# Tuning a minibinder against an LRAT domain-containing protein

The target is an LRAT domain-containing protein from Pseudomonadota.

Target sequence: MLKVHVWLPHGEMVGHASLSFGTTYVSFWPAEGAGKKDLKVKRRQPGHFMDAIDEDIREEGGRKPHTITLHNVDTQSLAKYVLQLQQEVPQYQLARFNCSHLVADCLKVACGKEPSFKPSAQGYGRLAGTLGRGIWTPHEILRYASELASDKVA

Starting binder sequence: QRYEIADGVYVRLIERDGRPYFVVERDGEELIIPAIGADEFISDEYTEEQLEELRILVLFNLIIYLNQ

Modelled complex:
Amino acid sequence: MLKVHVWLPHGEMVGHASLSFGTTYVSFWPAEGAGKKDLKVKRRQPGHFMDAIDEDIREEGGRKPHTITLHNVDTQSLAKYVLQLQQEVPQYQLARFNCSHLVADCLKVACGKEPSFKPSAQGYGRLAGTLGRGIWTPHEILRYASELASDKVA
Amino acid sequence: QRYEIADGVYVRLIERDGRPYFVVERDGEELIIPAIGADEFISDEYTEEQLEELRILVLFNLIIYLNQ
Repeated sequence: MLKVHVWLPHGEMVGHASLSFGTTYVSFWPAEGAGKKDLKVKRRQPGHFMDAIDEDIREEGGRKPHTITLHNVDTQSLAKYVLQLQQEVPQYQLARFNCSHLVADCLKVACGKEPSFKPSAQGYGRLAGTLGRGIWTPHEILRYASELASDKVA
Repeated sequence: QRYEIADGVYVRLIERDGRPYFVVERDGEELIIPAIGADEFISDEYTEEQLEELRILVLFNLIIYLNQ
């Protein structure tokens, strides 16, 4: 069983995405703290993994996420992948490898299925779609996880 | 000065009451949105990487604006 947690944009917060399975929590941030809410972390920099969902709820202003539960997923392959990421923490870059990109990669490993769509910010309107072509956002993670949940698991 | 950050989409930075705003232009129409985090974008010239950073900054400010 895999839970996908999504905080959509709210106020001055751009949102976040994370996942949990078993006792493992995976939440990818820039190492210089919660710069996502003030948009300071535009450049490639060291990444950081938060330890618990309560830390993310605090960083998201006390808001609880939307949570989608996925059943019958390959948590063994996911656990191996997450261990590799924790041993060699990726560089964080808002444009190229953010929290949502990492969650999308994890979902591909756990579920073995690509999204039916190309990621973009078009869920926020036509202009946003043009500006955010090819970029994973928390909205796109919610969409991908929802597709996976609606598919019949084997 | 305005910059093309995507095909047919331009941005310039303005200040109102001491606060920065993006003026985003497409097809002759303008949208004014807050420019949170724009203090690093004071330059006459931008690299391709810096233009990508500007585009993404505008995008996320737009997302915040549309969800107010």

All structures and effects on binding described here are computed, not measured.

## 1. Ile36Thr + Arg55Pro + Ile56Val

Does the Ile36Thr + Arg55Pro + Ile56Val variant lose affinity for the target? Yes, predicted affinity is lost, so the starting design remains the template, the best design so far and the base for the next variant.

In the binder's helix, Arg55 rests against target Leu131 and hydrogen-bonds to its backbone. Proline does neither and may also strain the helix. Binder Val56 keeps contact with target Ala95 and adds Leu94, while loop position 36 only grazes target Leu39 either way. Proline is the likeliest culprit, though it is not tested alone.

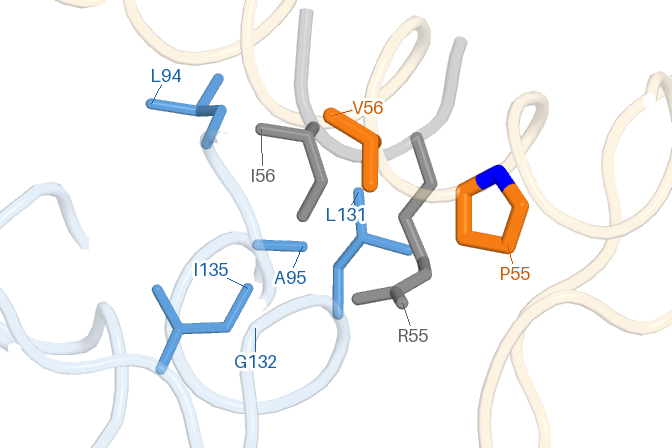
Ile56Val and Arg55Pro near target Leu94, Ala95 and Leu131, with old side chains gray, new ones orange and target residues blue. Throughout, dashed lines are the polar contacts of just the one model drawn; a bond that most other predictions lack is treated as absent in the text.

## 2. Arg55Trp

Up, down, or flat: predicted binding after Arg55Trp? Down, and the template stays.

Tryptophan keeps the hydrogen bond and packing with target Leu131 and also reaches Ala95, Arg96 and Ile135, although binder Val9 loses touch with that leucine. The broader contact does not explain the drop. Arginine's charge or flexibility may offer something a rigid ring cannot.

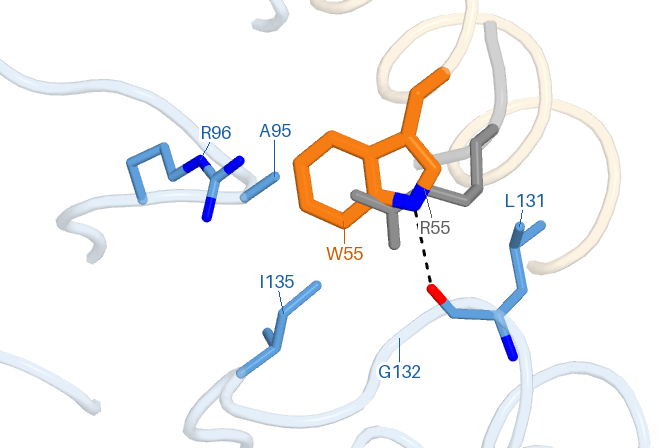
Arg55Trp beside target Ala95, Arg96, Leu131 and Ile135.

## 3. Glu53Arg + Arg55Ser

Is the interaction with the target likely to be reinforced by Glu53Arg + Arg55Ser? No, it is predicted to be undermined, and neither change is kept.

Binder helix position 53 makes no lasting target contact with either side chain. Serine at 55 gives up arginine's hold on target Leu131, probably because it is too short. A new salt bridge from binder Asp7 to target Arg133 apparently fails to compensate.

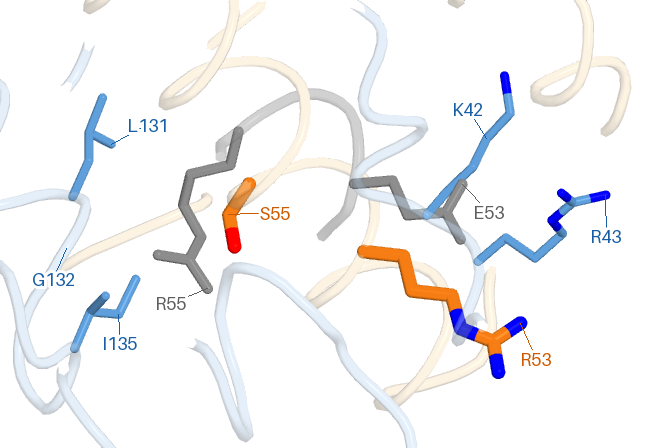
Arg55Ser and Glu53Arg with target Lys42, Arg43 and Leu131.

## 4. Arg26Val + Arg55Asp

Does the Arg26Val + Arg55Asp variant lose affinity? Yes, predicted affinity falls sharply, and the template stands.

In the template, Arg26 on the third strand hydrogen-bonds to target Thr130 but sits near the like charge of target Arg126. This variant replaces both it and the arginine that holds target Leu131. The binder can no longer be placed reliably, so its new contacts are unknown, and neither change can be blamed alone.

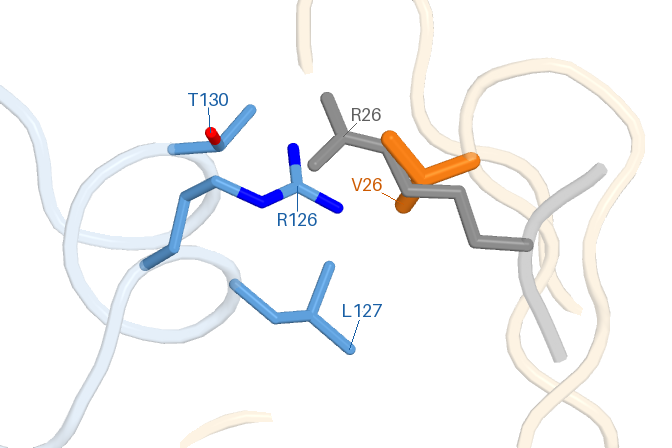
Arg26Val near target Arg126, Leu127 and Thr130.

## 5. Arg55Leu + Ile56Tyr + Ile64Val

Up, down, or flat: modelled binding after Arg55Leu + Ile56Tyr + Ile64Val? Far down, so these helix changes are dropped.

No dependable bound structure emerges. Leucine's side chain cannot supply arginine's hydrogen bond to target Leu131, and tyrosine may be too bulky where binder Ile56 meets target Ala95. Binder Ile64 only brushes target Gly11, Glu12 and Leu39 in the template, making it a less obvious suspect.

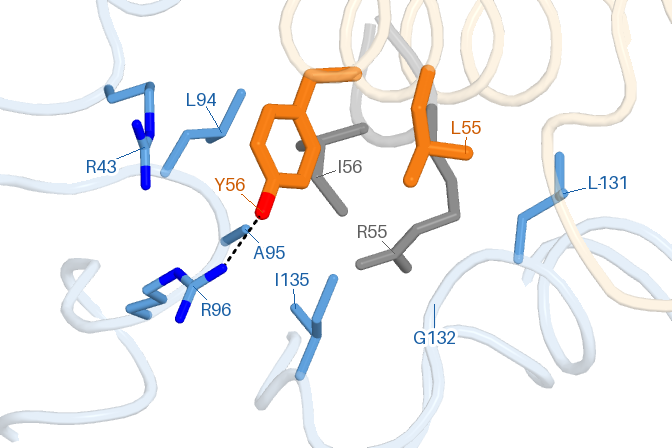
Ile56Tyr and Arg55Leu among target Leu94, Ala95, Arg96 and Leu131.

## 6. Glu53Asp

Is Glu53Asp likely to reinforce the interaction? No, the prediction leaves it about as is, and the template keeps Glu53.

The glutamate has no steady partner on the target, and the shorter aspartate only skims target Lys42 and Gln93. Preserving the charge at a loosely engaged helix position seems to matter little.

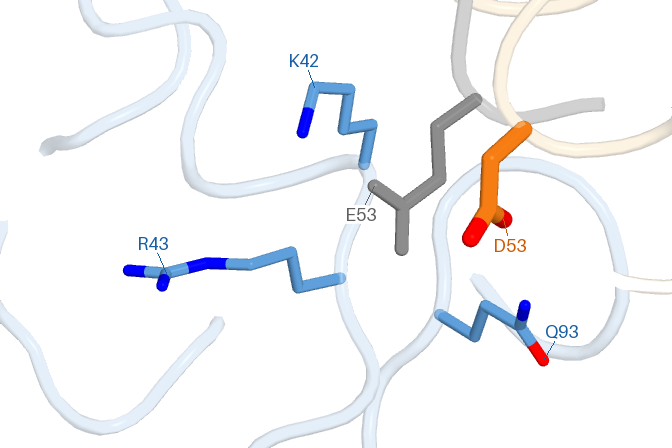
Glu53Asp near target Lys42, Arg43 and Gln93.

## 7. Glu40Tyr

Does the Glu40Tyr variant lose affinity for the target? No, predicted affinity is roughly preserved, but without a gain the template is unchanged.

Glu40, in a binder loop, forms salt bridges with target Lys42 and Arg43. Tyrosine lies against the same residues instead. Their long side chains can accommodate a ring as well as attract an acid, so one interaction may substitute for the other.

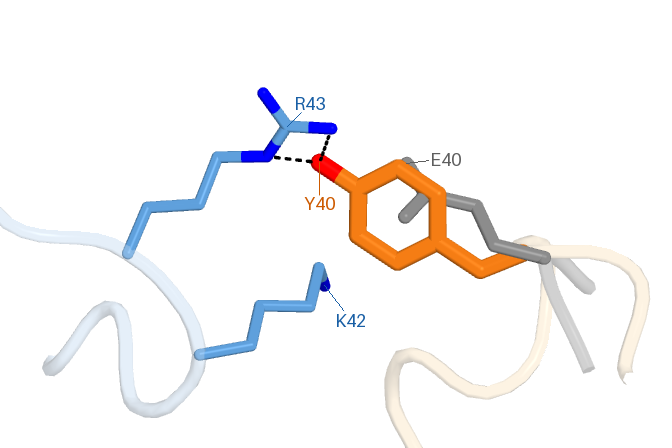
Glu40Tyr beside target Lys42 and Arg43, with the old binder laid onto the new pose.

## 8. Phe41Glu + Arg55Met + Ile63Met

Up, down, or flat: computed binding after Phe41Glu + Arg55Met + Ile63Met? Down, and the variant is set aside.

Binder loop position 41 loses its contact with target Lys42, and Met55 scarcely reaches target Leu131, with no hydrogen bond. Binder Met63 keeps target Tyr124 and adds Val14, while binder Glu53 gains a salt bridge to target Arg43. The losses at 41 and 55 plausibly outweigh these additions.

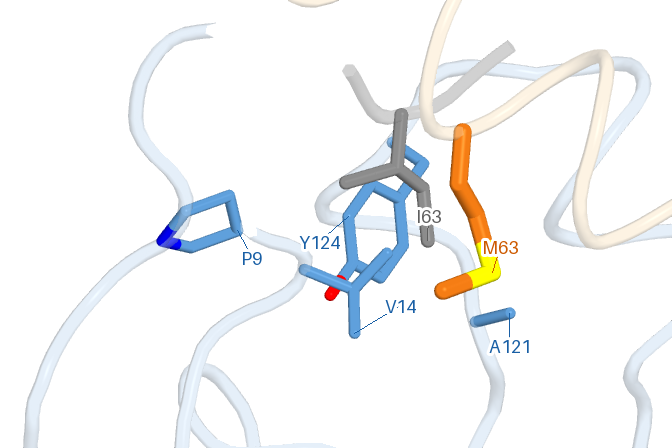
Ile63Met with target Pro9, Val14, Ala121 and Tyr124.

## 9. Ile5Val + Val24Met

Is the interaction likely to be reinforced by Ile5Val + Val24Met? No, it is expected to stay much the same, and the template is retained.

On the binder's first strand, the smaller Val5 retreats to a glancing contact with target Leu131. On the third, Met24 meets target Leu127 as valine does. Binder Ala6 picks up target Thr130 while binder Val9 loses target Leu131, suggesting small adjustments that roughly cancel.

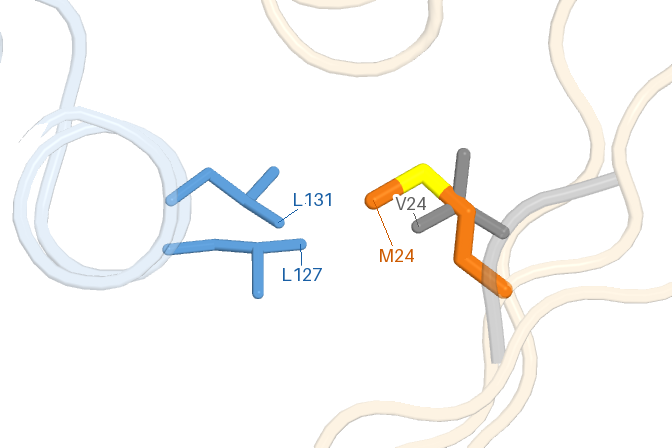
Val24Met beside target Leu127 and Leu131.

## 10. Ile56Arg + Ile63Arg + Ile64Met

Does the Ile56Arg + Ile63Arg + Ile64Met variant lose affinity? Yes, the predicted loss is large, and nothing carries forward.

In the template's helix, Ile56 sits against target Ala95 and Ile63 against target Tyr124, with Ile64 only lightly engaged. Putting charged arginines into these nonpolar contacts is probably costly, but the modelled complex is too uncertain to show what each change does.

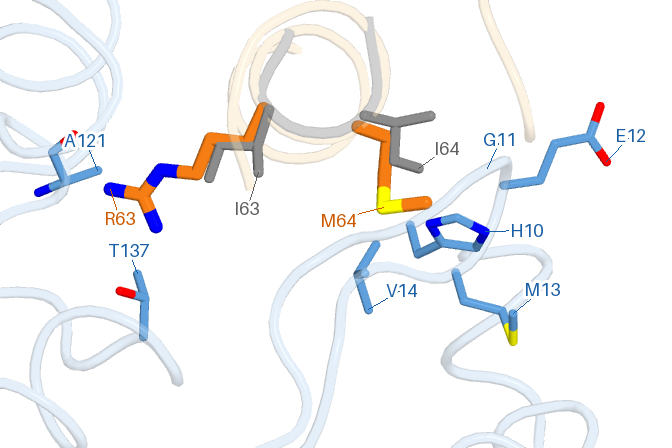
Ile64Met and Ile63Arg near target Glu12, Val14 and Ala121, with the variant laid onto the earlier design's pose.

## 11. Arg26Met + Ile56Leu

Up, down, or flat: predicted binding after Arg26Met + Ile56Leu? Up, and this variant becomes the template.

Methionine gives up the hydrogen bond to target Thr130 but removes a positive charge beside target Arg126, settling against that residue and Leu127. Binder Asp27 now forms a salt bridge with target Arg126. Binder Leu56 preserves the contact with target Ala95, and binder Asn67 gains hydrogen bonds to the backbone of target Gly11 and Met13. Relief of charge repulsion is an attractive explanation, although neither change is isolated.

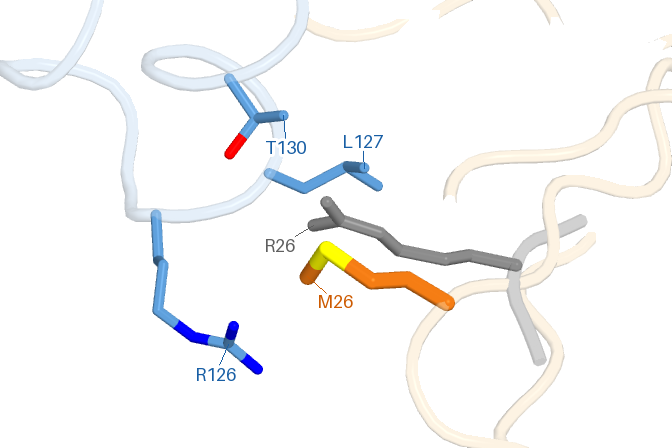
Arg26Met beside target Arg126, Leu127 and Thr130.

## 12. Ile5Arg

Is Ile5Arg likely to reinforce the interaction? No, it is predicted to undermine it severely, so the template keeps Ile5.

Isoleucine makes a nonpolar contact with target Leu131, whereas arginine finds no stable partner. Binder Asn67 also loses its hydrogen bond to target Gly11. Since valine is tolerated here in variant 9 with little contact, arginine's charge or bulk is probably more harmful than the lost packing itself.

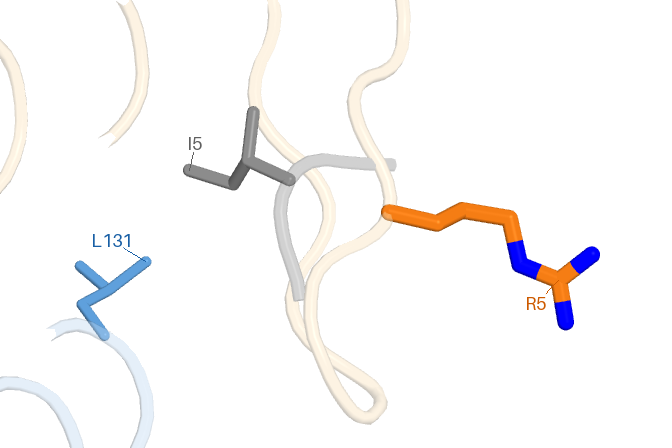
Ile5Arg near target Leu131.

## 13. Asn67Val

Does the Asn67Val variant lose affinity for the target? No, it gains predicted affinity and becomes the new template.

Near the end of the binder's helix, asparagine hydrogen-bonds to the backbone of target Gly11 and Met13. Valine trades those bonds for packing against target Glu12, Val14 and Tyr124. Hydrogen bonds must compete with water, so covering the nonpolar surface here may be worth more.

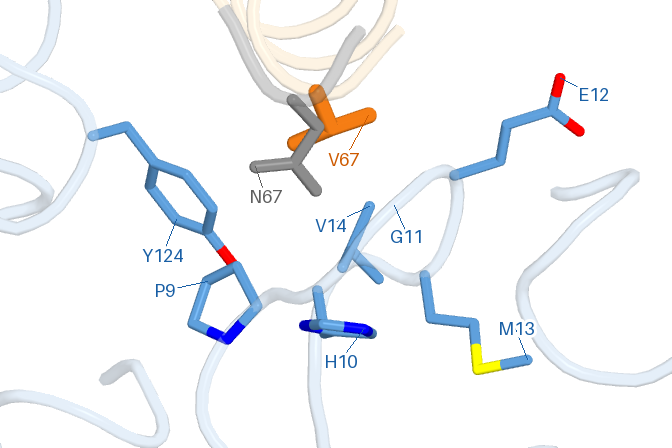
Asn67Val among target Gly11, Glu12, Met13, Val14 and Tyr124.

## 14. Ile5Val + Glu40Asp + Phe60Asp

Up, down, or flat: modelled binding after Ile5Val + Glu40Asp + Phe60Asp? Up, and all three changes enter the template.

Binder Phe60, in the helix, lies against target Val41, Leu94 and Ala95. Aspartate stays against that alanine and hydrogen-bonds to its backbone and to target Gln93. Binder Glu40 has no steady contact by this stage, and Asp40 restores a salt bridge to target Arg43. Binder Val5 only grazes target Leu131, and binder Glu52 loses its salt bridge to target Arg96. The new polar contacts may drive the gain, but the credit cannot be divided.

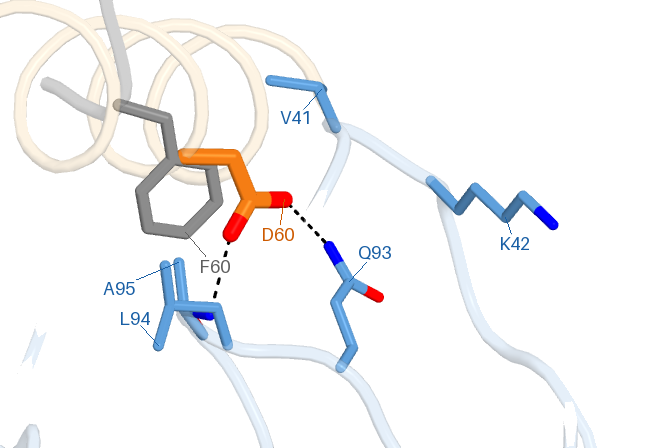
Phe60Asp beside target Val41, Gln93, Leu94 and Ala95.

## 15. Asp60Ala

Is the interaction likely to be reinforced by Asp60Ala? No, it is predicted to remain about as is, and Asp60 stays in the template.

Alanine loses the hydrogen bonds to target Gln93 and Ala95 and only brushes Leu94 and Ala95. Binder Asn61 also parts from target Val41. That this costs so little suggests the aspartate's hydrogen bonds are not essential to the preceding gain.

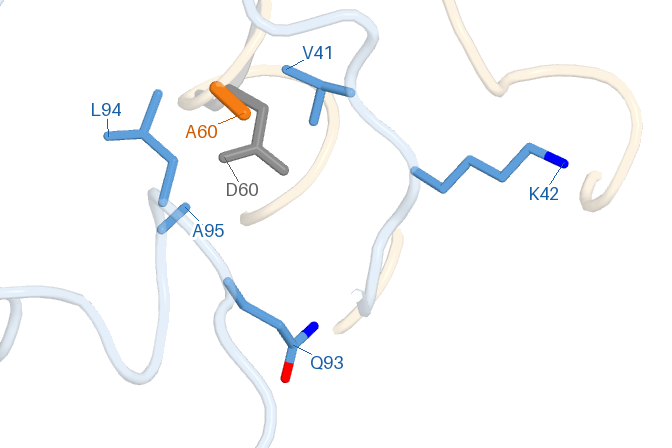
Asp60Ala near target Gln93, Leu94 and Ala95.

## 16. Met26Asp + Phe41Trp + Ile64Tyr

Does the Met26Asp + Phe41Trp + Ile64Tyr variant lose affinity? Yes, computed affinity drops steeply, and the template holds.

Binder Met26 covers target Arg126, Leu127 and Thr130, and binder Ile64 now nestles against target Leu39, Val41 and Leu94. Binder Phe41 just skims target Arg43. The variant has no trustworthy placement, so explanations are tentative: aspartate may forfeit methionine's packing, and the larger rings may not fit.

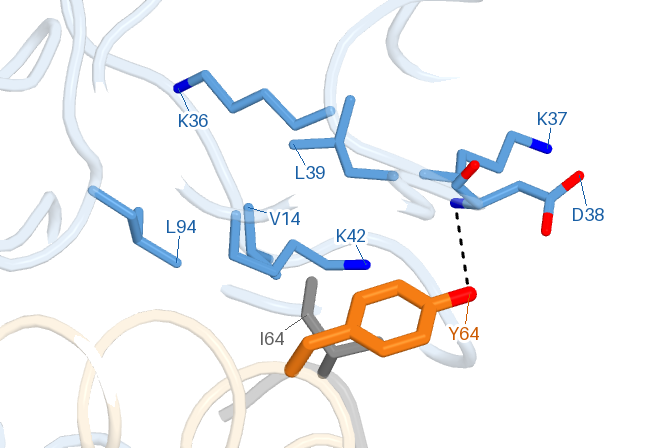
Ile64Tyr with target Val14, Leu39, Lys42 and Leu94.

## 17. Asp27Phe + Val67Gln + Gln68Asn

Up, down, or flat: expected binding after Asp27Phe + Val67Gln + Gln68Asn? Down, leaving the template unchanged.

Phenylalanine at binder loop position 27 removes the salt bridge to target Arg126. Binder Gln67 keeps valine's contacts and adds hydrogen bonds to the backbone of target Gly11 and Met13, while the binder's last residue hardly meets target Glu12 either way. The lost salt bridge or the return of a polar group at 67 could be responsible.

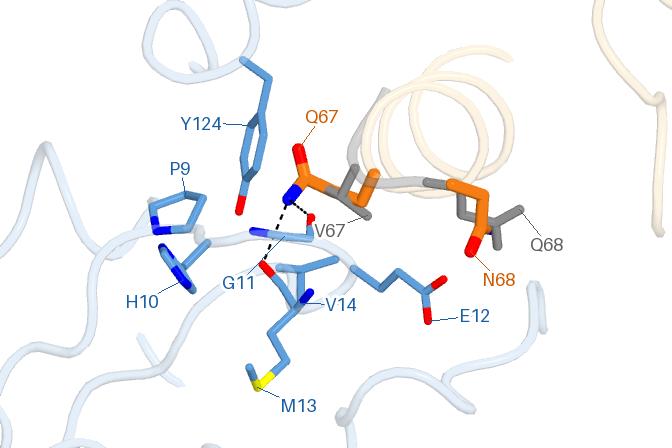
Val67Gln and Gln68Asn near target Gly11, Glu12, Met13 and Tyr124.

## 18. Phe41Ile

Is Phe41Ile likely to reinforce the interaction? No, it is predicted to weaken it greatly, and the template keeps Phe41.

Phenylalanine has only a faint contact with target Arg43, and isoleucine has no steady one, too small a difference to explain the result. However, the binder shifts on the target: its Ile36 and Asn61 leave target Val41, and its Leu59 leaves target Ala128. The ring may support the loop shape that positions the binder.

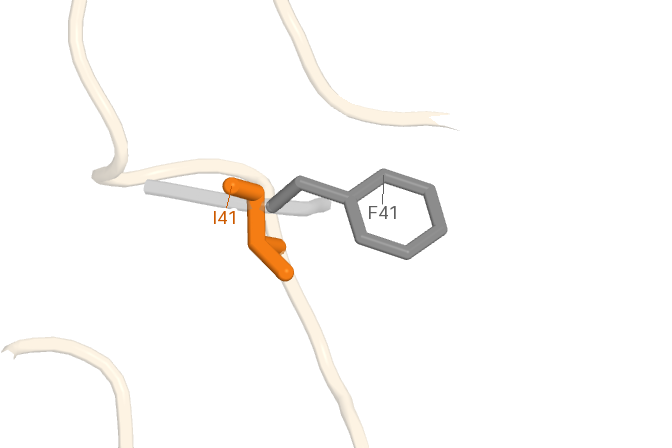
Phe41Ile with the old binder laid onto the new pose and no target residue close enough to draw.

## The resulting design

The best design is variant 14, which carries Ile5Val + Arg26Met + Glu40Asp + Ile56Leu + Phe60Asp + Asn67Val. It is predicted to bind far better than the starting design, and its interface is modelled with confidence.

Final binder sequence: QRYEVADGVYVRLIERDGRPYFVVEMDGEELIIPAIGADDFISDEYTEEQLEELRLLVLDNLIIYLVQ

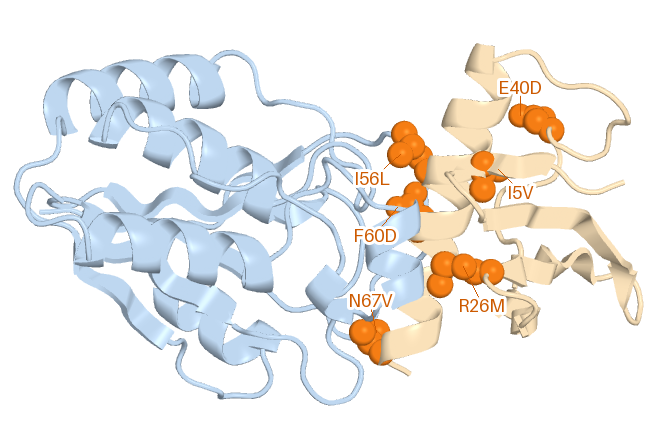
The final complex, with the target pale blue, the binder pale orange and side chains that differ from the start as orange spheres.

## What this target wants from a binder

The predictions favor a largely nonpolar interface with a few well-placed charges. Binder Val9, Val24, Val58, Leu59 and Leu62 cover the target helix around Leu127, Ala128 and Leu131. Binder Leu56 meets target Ala95, binder Ile63 and Leu66 meet target Tyr124, and binder Ile64 meets target Leu39, Val41 and Leu94. At binder position 67, compact, nonpolar valine is preferred to hydrogen-bonding asparagine.

Arginine is favored at binder position 55, where it reaches the backbone of target Leu131; every variant replacing it fares worse, although only tryptophan is tested alone. Beside target Arg126, the favored arrangement is the binder's neutral Met26 with its acidic Asp27. Other binder sites are more permissive: position 40 accepts an acid or tyrosine, 53 either acid, and 60 aspartate or alanine.

The predictions argue against arginine at binder position 5 and, less certainly, against charges at 56 and 63 or bulky rings at 56 and 64. They also favor keeping binder Phe41, which appears to matter even though it scarcely touches the target.